The target is a bacterial Rrf2 family transcriptional regulator.

Target sequence: MKLSLKVEYALRVLAQLGRYHGGPQLAHIEDLAEAEDVPSNYLVQILNELRNGGVITSRRGKQGGYALTNEPEAVSLFDVMRVIDPGLFANEPSRAGQSGSLVAEALNKIGASFEERAKEISIRDLMPRDAGPMYYI

Starting minibinder sequence: SNEGISEKEFEKLSKKEAKKLVKEGDKFLKENKNAEPSDEIFEKLDELMESLWTLAMVQGADWIYKKEEELEKLDKELKAKQ

Every structure and outcome described here is a computational prediction, not a measurement.

Problem 1. Each round mutates the reference, the best binder so far, initially the starting design. Would you expect E7A+E69N, in helices 1 and 3, to help it engage the target?

Solution. No, it should greatly hinder engagement, and no reliable binding mode emerges. Alanine cannot make Glu7's hydrogen bonds to target Ser40, whereas Glu69 has no stable contact to lose. That points to E7A, though neither mutation is tested alone.

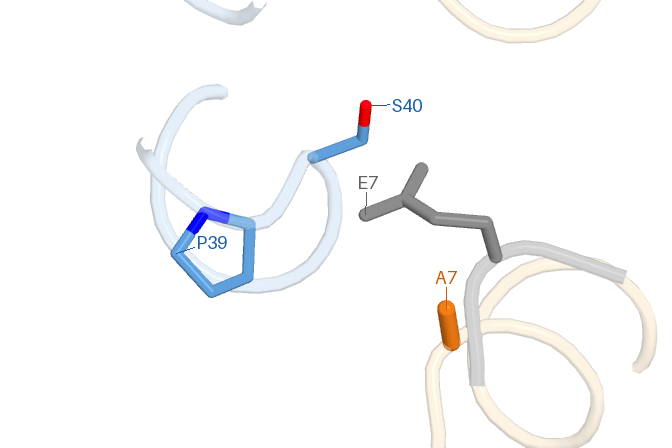
E7A near target Pro39 and Ser40, with the old side chain gray, the new one orange and target residues blue. Here and below, any dashes link polar atoms that lie close in one sampled model; a bond that most other predictions lack is treated as absent in the text.

Problem 2. Tag the I5T variant, in the binder's opening loop, as better, worse or a tie.

Solution. Far worse, by prediction. Ile5 rests against target Asn41, and with the smaller, more polar threonine the binder cannot be placed with confidence, leaving the cause uncertain.

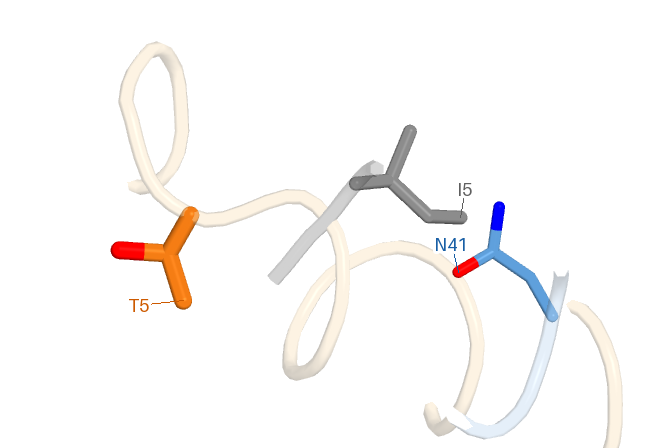
I5T beside target Asn41, with the variant overlaid on the reference pose.

Problem 3. Could Y65I, in helix 3, weaken the interaction?

Solution. Yes, it is predicted to weaken it severely. Tyr65 lies against target Gly61 and Lys62, and the variant finds no dependable pose. Branched isoleucine probably cannot cover this loop as a flat ring does.

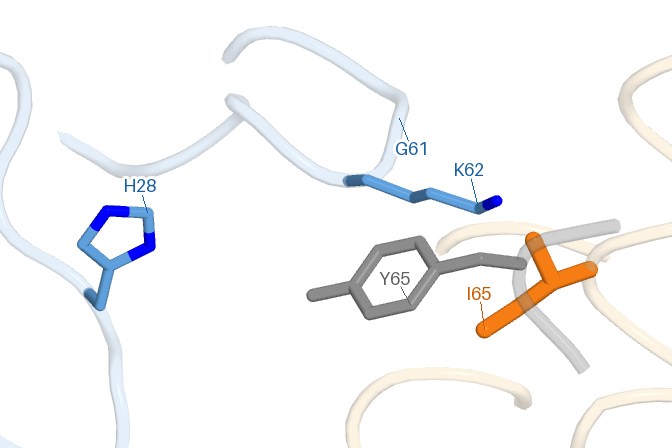
Y65I with target His28, Gly61 and Lys62.

Problem 4. Up, down or flat: how does M57Q, in helix 2, affect binding?

Solution. Up, as modelled, and it becomes the reference. Met57 touches target His28, Ile29 and Tyr66; Gln57 keeps only Ile29, and binder Ile5 leaves target Asn41. Glutamine offers polar groups at a similar length, but these contacts do not explain the gain.

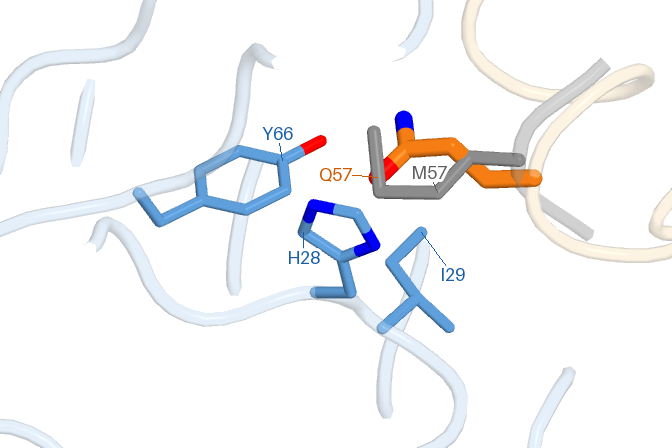
M57Q among target His28, Ile29 and Tyr66.

Problem 5. Classify binding after Q59L, in helix 2, as increased, decreased or unchanged.

Solution. Predicted binding is increased, and Leu59 is kept. Neither side chain holds a target contact, but neighboring Val58 now meets target Ile29. Leucine favors helices and may help indirectly by settling this segment.

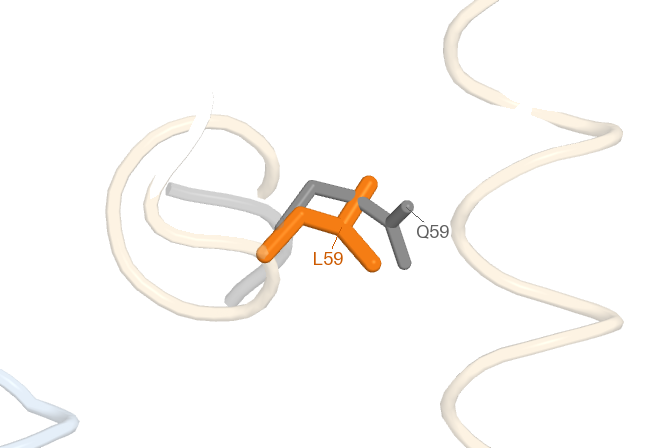
Q59L, with no target residue near enough to draw.

Problem 6. Would you expect N2S, in the opening loop, to help engagement?

Solution. No, modelled engagement seems about the same, so Asn2 stays. Asn2 has no lasting partner here, while Ser2 hydrogen-bonds to target Asn41 through backbone and side chain. Such bonds at a flexible end may only repay the cost of ordering it.

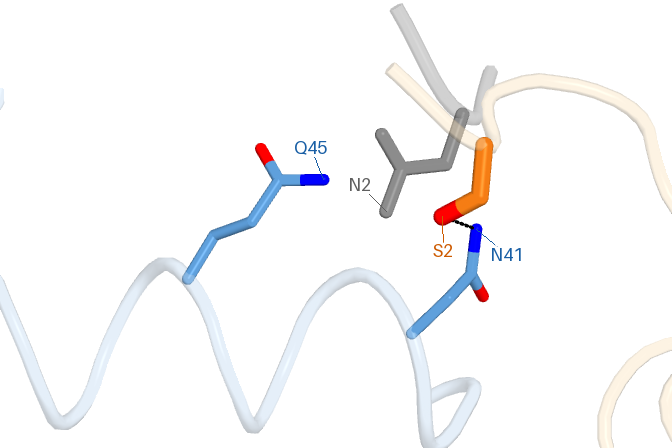
N2S near target Asn41 and Gln45.

Problem 7. Is F10T, in helix 1, better, worse or a tie?

Solution. Much worse in the prediction. Phe10 covers target Ser40 and Asn41, which the short threonine does not. Binder Glu7 also loses its bonds to Ser40, and Gln57 trades a hydrogen bond to target Ile29's backbone for one to target Tyr66. The ring appears to brace the surrounding interface.

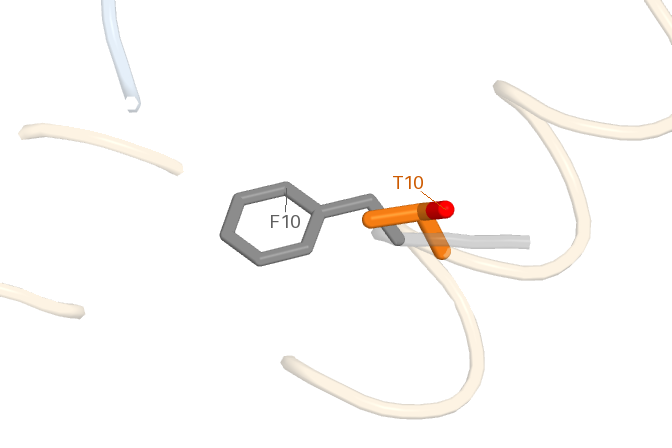
F10T, with the old binder overlaid on the new pose and no target residue within drawing range.

Problem 8. Could E11K+E69D, in helices 1 and 3, weaken the interaction?

Solution. Unlikely; it is expected to strengthen it, and both mutations carry forward. Lys11 grazes target Ser40, where Glu11 had no regular contact, and position 69 shifts its light touch from target Lys62 to Gly61. Binder Glu68 loses its salt bridge to target Arg60. These changes neither explain the gain nor single out a mutation.

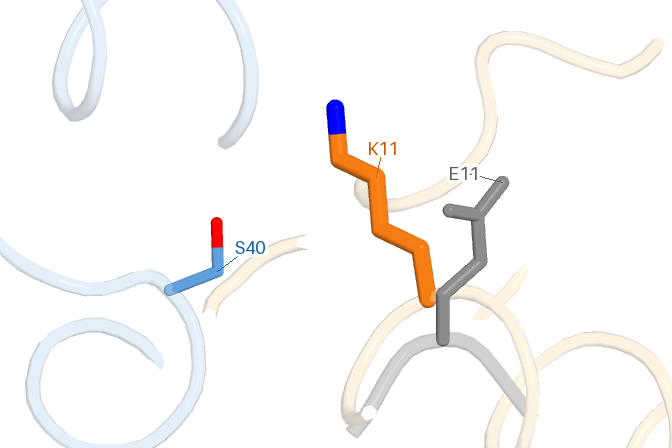
E11K beside target Ser40.

Problem 9. Does E50A, in helix 2, send binding up, down or leave it flat?

Solution. Down, by prediction. Glu50 forms salt bridges with target Arg51 and Arg60, and alanine engages neither. Binder Glu68 regains its bridge to Arg60, apparently without making up for the missing charge.

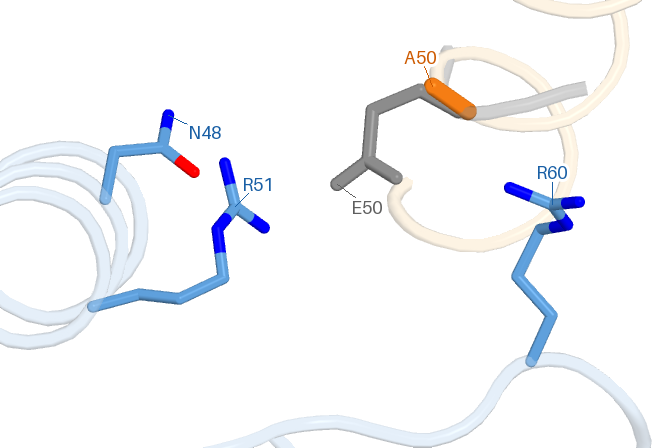
E50A with target Asn48, Arg51 and Arg60.

Problem 10. Is binding increased, decreased or unchanged by F10Y+E72I, in helices 1 and 3?

Solution. Increased, as computed, and the pair joins the reference. Tyr10 preserves the ring's contact with target Ser40 and Asn41. Ile72, like Glu72, only brushes target Arg60, and now Gly61 too. Binder Asp46 gains a salt bridge and a backbone hydrogen bond to that arginine as Glu68 stops leaning on it. This rearrangement may help, but neither mutation can be credited alone.

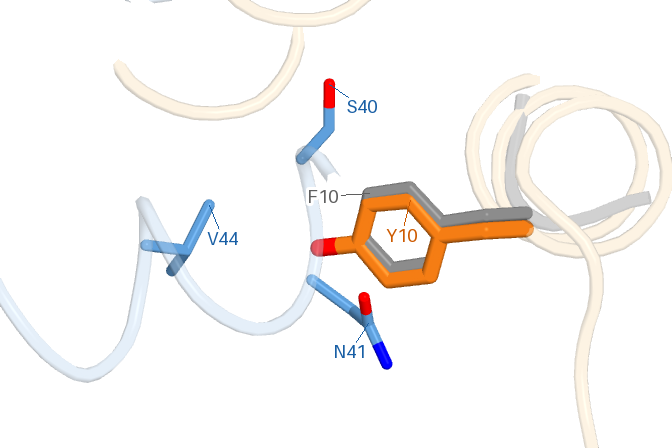
F10Y against target Ser40, Asn41 and Val44.

Problem 11. Would you expect D46W+V58I, both in helix 2, to help engagement?

Solution. No, it is predicted to hinder it. Trp46 merely skims target Arg60, giving up Asp46's salt bridge and hydrogen bond. Ile58 keeps Val58's contact with target Ile29 and adds Val44. The lost charge pairing plausibly outweighs any extra packing.

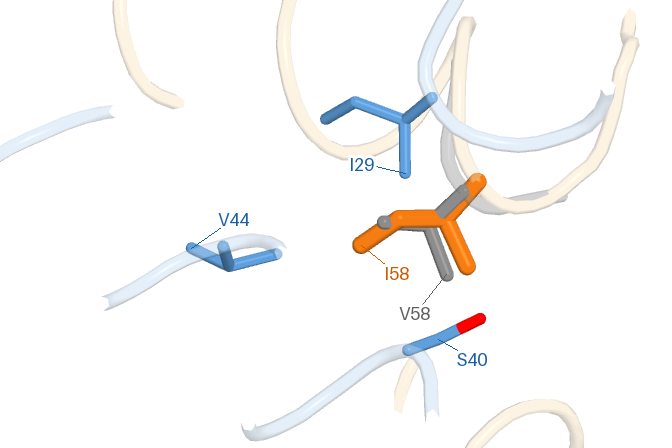
V58I near target Ile29, Ser40 and Val44.

Problem 12. Tag E68Y, in helix 3, as better, worse or a tie.

Solution. Worse, by a large computed margin. Glu68 hydrogen-bonds to the backbone of target Gly61, whereas tyrosine lies against target Arg60 and Gly61. Binder Asp46 and Met49 both lose the arginine, suggesting that the ring crowds out its partners.

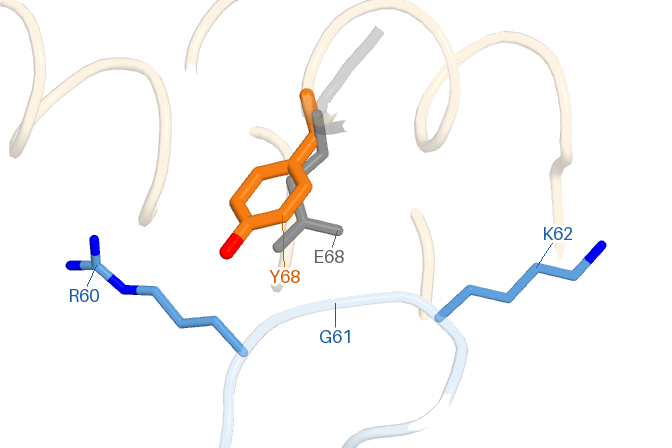
E68Y beside target Arg60, Gly61 and Lys62.

Problem 13. Could I5S+E68Y, in the opening loop and helix 3, weaken the interaction?

Solution. Yes, predicted binding falls sharply, with no trustworthy pose. The pair removes Ile5, now only faintly touching target Asn41, and the carboxylate that bonds to target Gly61. E68Y is already damaging alone, so serine's share is unclear.

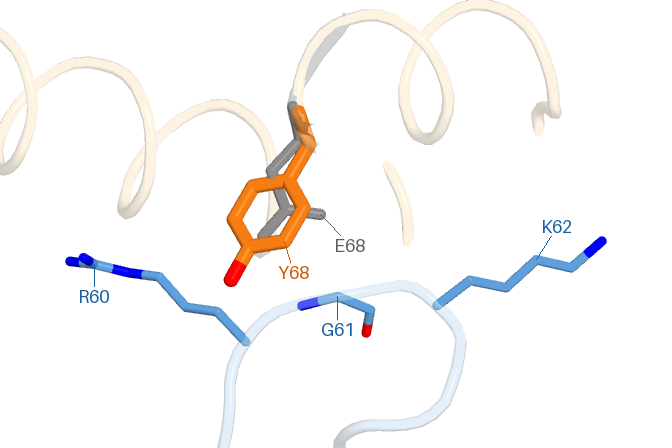
E68Y with target Arg60, Gly61 and Lys62, the variant overlaid on the reference pose.

Problem 14. Up, down or flat: how does Y10V, in helix 1, affect binding?

Solution. Down, as modelled. Valine retains Tyr10's contact with target Asn41 but not Ser40, and a new salt bridge from binder Lys11 to target Glu30 does not compensate. Like threonine, it seems too small for this patch.

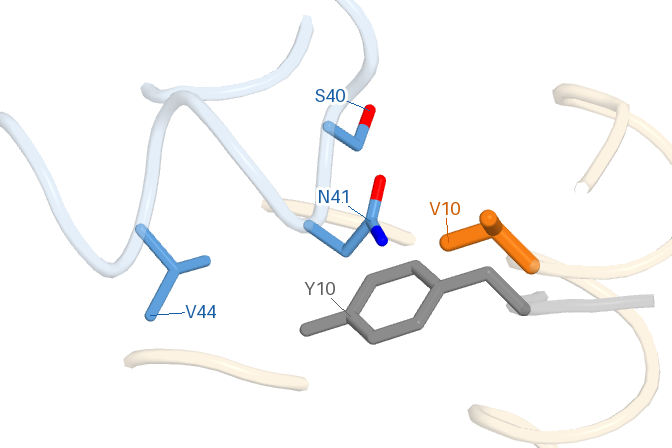
Y10V near target Ser40, Asn41 and Val44.

Problem 15. Classify binding after E7L+D46P, in helices 1 and 2, as increased, decreased or unchanged.

Solution. Greatly decreased, by prediction. Leu7 meets target Glu34 in place of Glu7's bonds to target Ser40. Pro46, a likely strain on the helix, reduces Asp46's hold on target Arg60 to a graze. Binder Met49 also loses that arginine, and Gln57 its backbone bond to target Glu30. New hydrogen bonds from Ile5 to target Ser40 and Asn41, and Tyr10's contact with target Val44, suggest a shifted pose. Either mutation could be responsible.

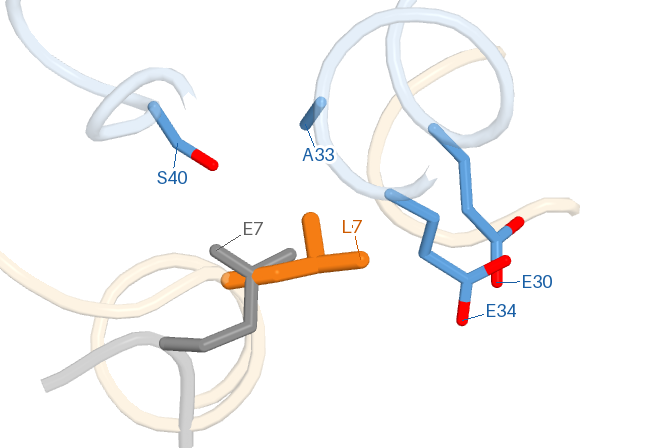
E7L with target Glu30, Ala33, Glu34 and Ser40, the old binder overlaid on the new pose.

Problem 16. Would you expect Y65R, in helix 3, to help engagement?

Solution. No, it should hinder modelled engagement badly. Arg65 abandons Tyr65's contacts with target Gly61 and Lys62. Binder Asp46 loses its backbone bond to target Arg60, and Gln57 parts from target His28 and Glu30. As with isoleucine, the missing ring is a likely cause, perhaps compounded by repulsion from the lysine.

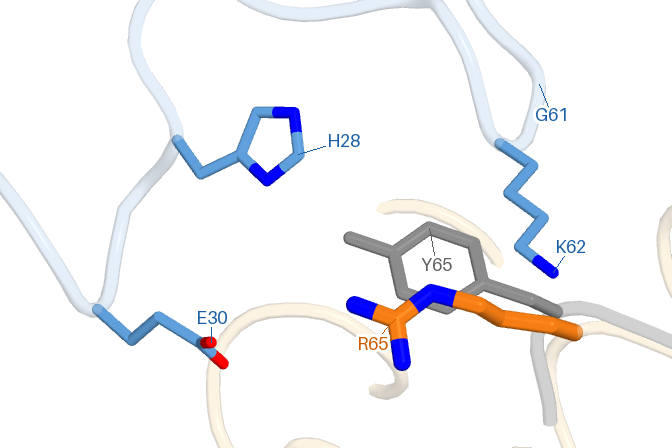
Y65R among target His28, Glu30, Gly61 and Lys62.

Problem 17. Is Y10H+Y65M, in helices 1 and 3, better, worse or a tie?

Solution. Far worse, as computed, with no convincing placement. Histidine offers a smaller, more polar ring where Tyr10 meets target Ser40 and Asn41, and methionine offers none where Tyr65 meets target Gly61 and Lys62. Their effects cannot be separated.

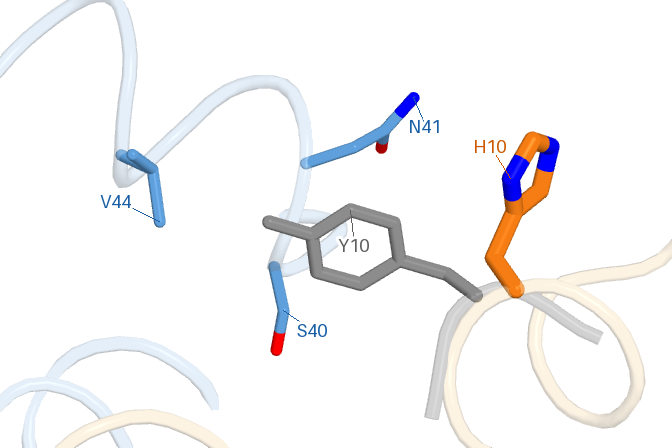
Y10H with target Ser40, Asn41 and Val44, the variant overlaid on the reference pose.

Problem 18. Could W53F, in helix 2, weaken the interaction?

Solution. Yes, weaker binding is predicted. Trp53 nestles against target Ser58 through Gly61, Gly65 and Tyr66, and hydrogen-bonds to the Gly61 backbone. Phenylalanine keeps everything except Gly61, probably because it is smaller and lacks the indole NH.

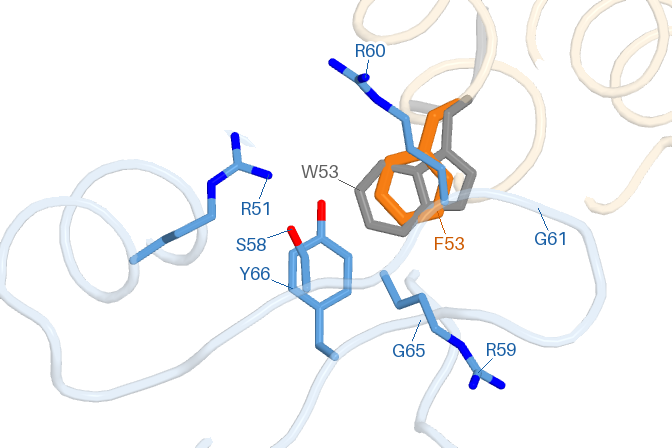
W53F with target Arg51, Ser58, Arg59, Arg60, Gly61, Gly65 and Tyr66.

The best design is the round 10 reference, M57Q+Q59L+E11K+E69D+F10Y+E72I. It is predicted to bind far better than the start, with a confidently modelled interface.

Final sequence: SNEGISEKEYKKLSKKEAKKLVKEGDKFLKENKNAEPSDEIFEKLDELMESLWTLAQVLGADWIYKKEDELIKLDKELKAKQ

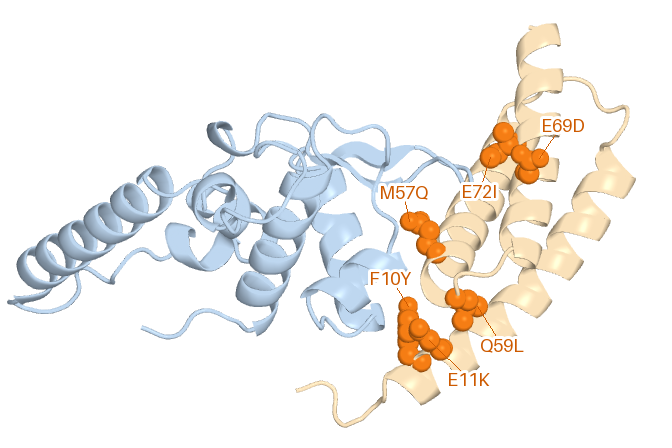
The final complex, with the target pale blue, the binder pale orange and side chains that differ from the start as orange spheres.

The predictions favor a binder that surrounds the target's Arg60 to Lys62 loop with aromatic rings and acids. Binder Trp53 and Tyr65 supply the rings. Asp46 and Glu50 pair with target Arg60, Glu50 also with target Arg51, and Asp62 with target Lys62, while Glu68 bonds to the loop's backbone.

At target Ser40 and Asn41, they favor phenylalanine or tyrosine at binder position 10, alongside a hydrogen-bonding Glu7. Near target Ile29, they prefer glutamine to methionine at binder position 57, with leucine at 59 outside the interface.

They disfavor shrinking the rings at binder positions 10 and 53, replacing Tyr65, removing the charge at 50, and putting tyrosine at 68 or threonine at 5. New contacts alone are a poor guide, especially when they displace salt bridges or hydrogen bonds.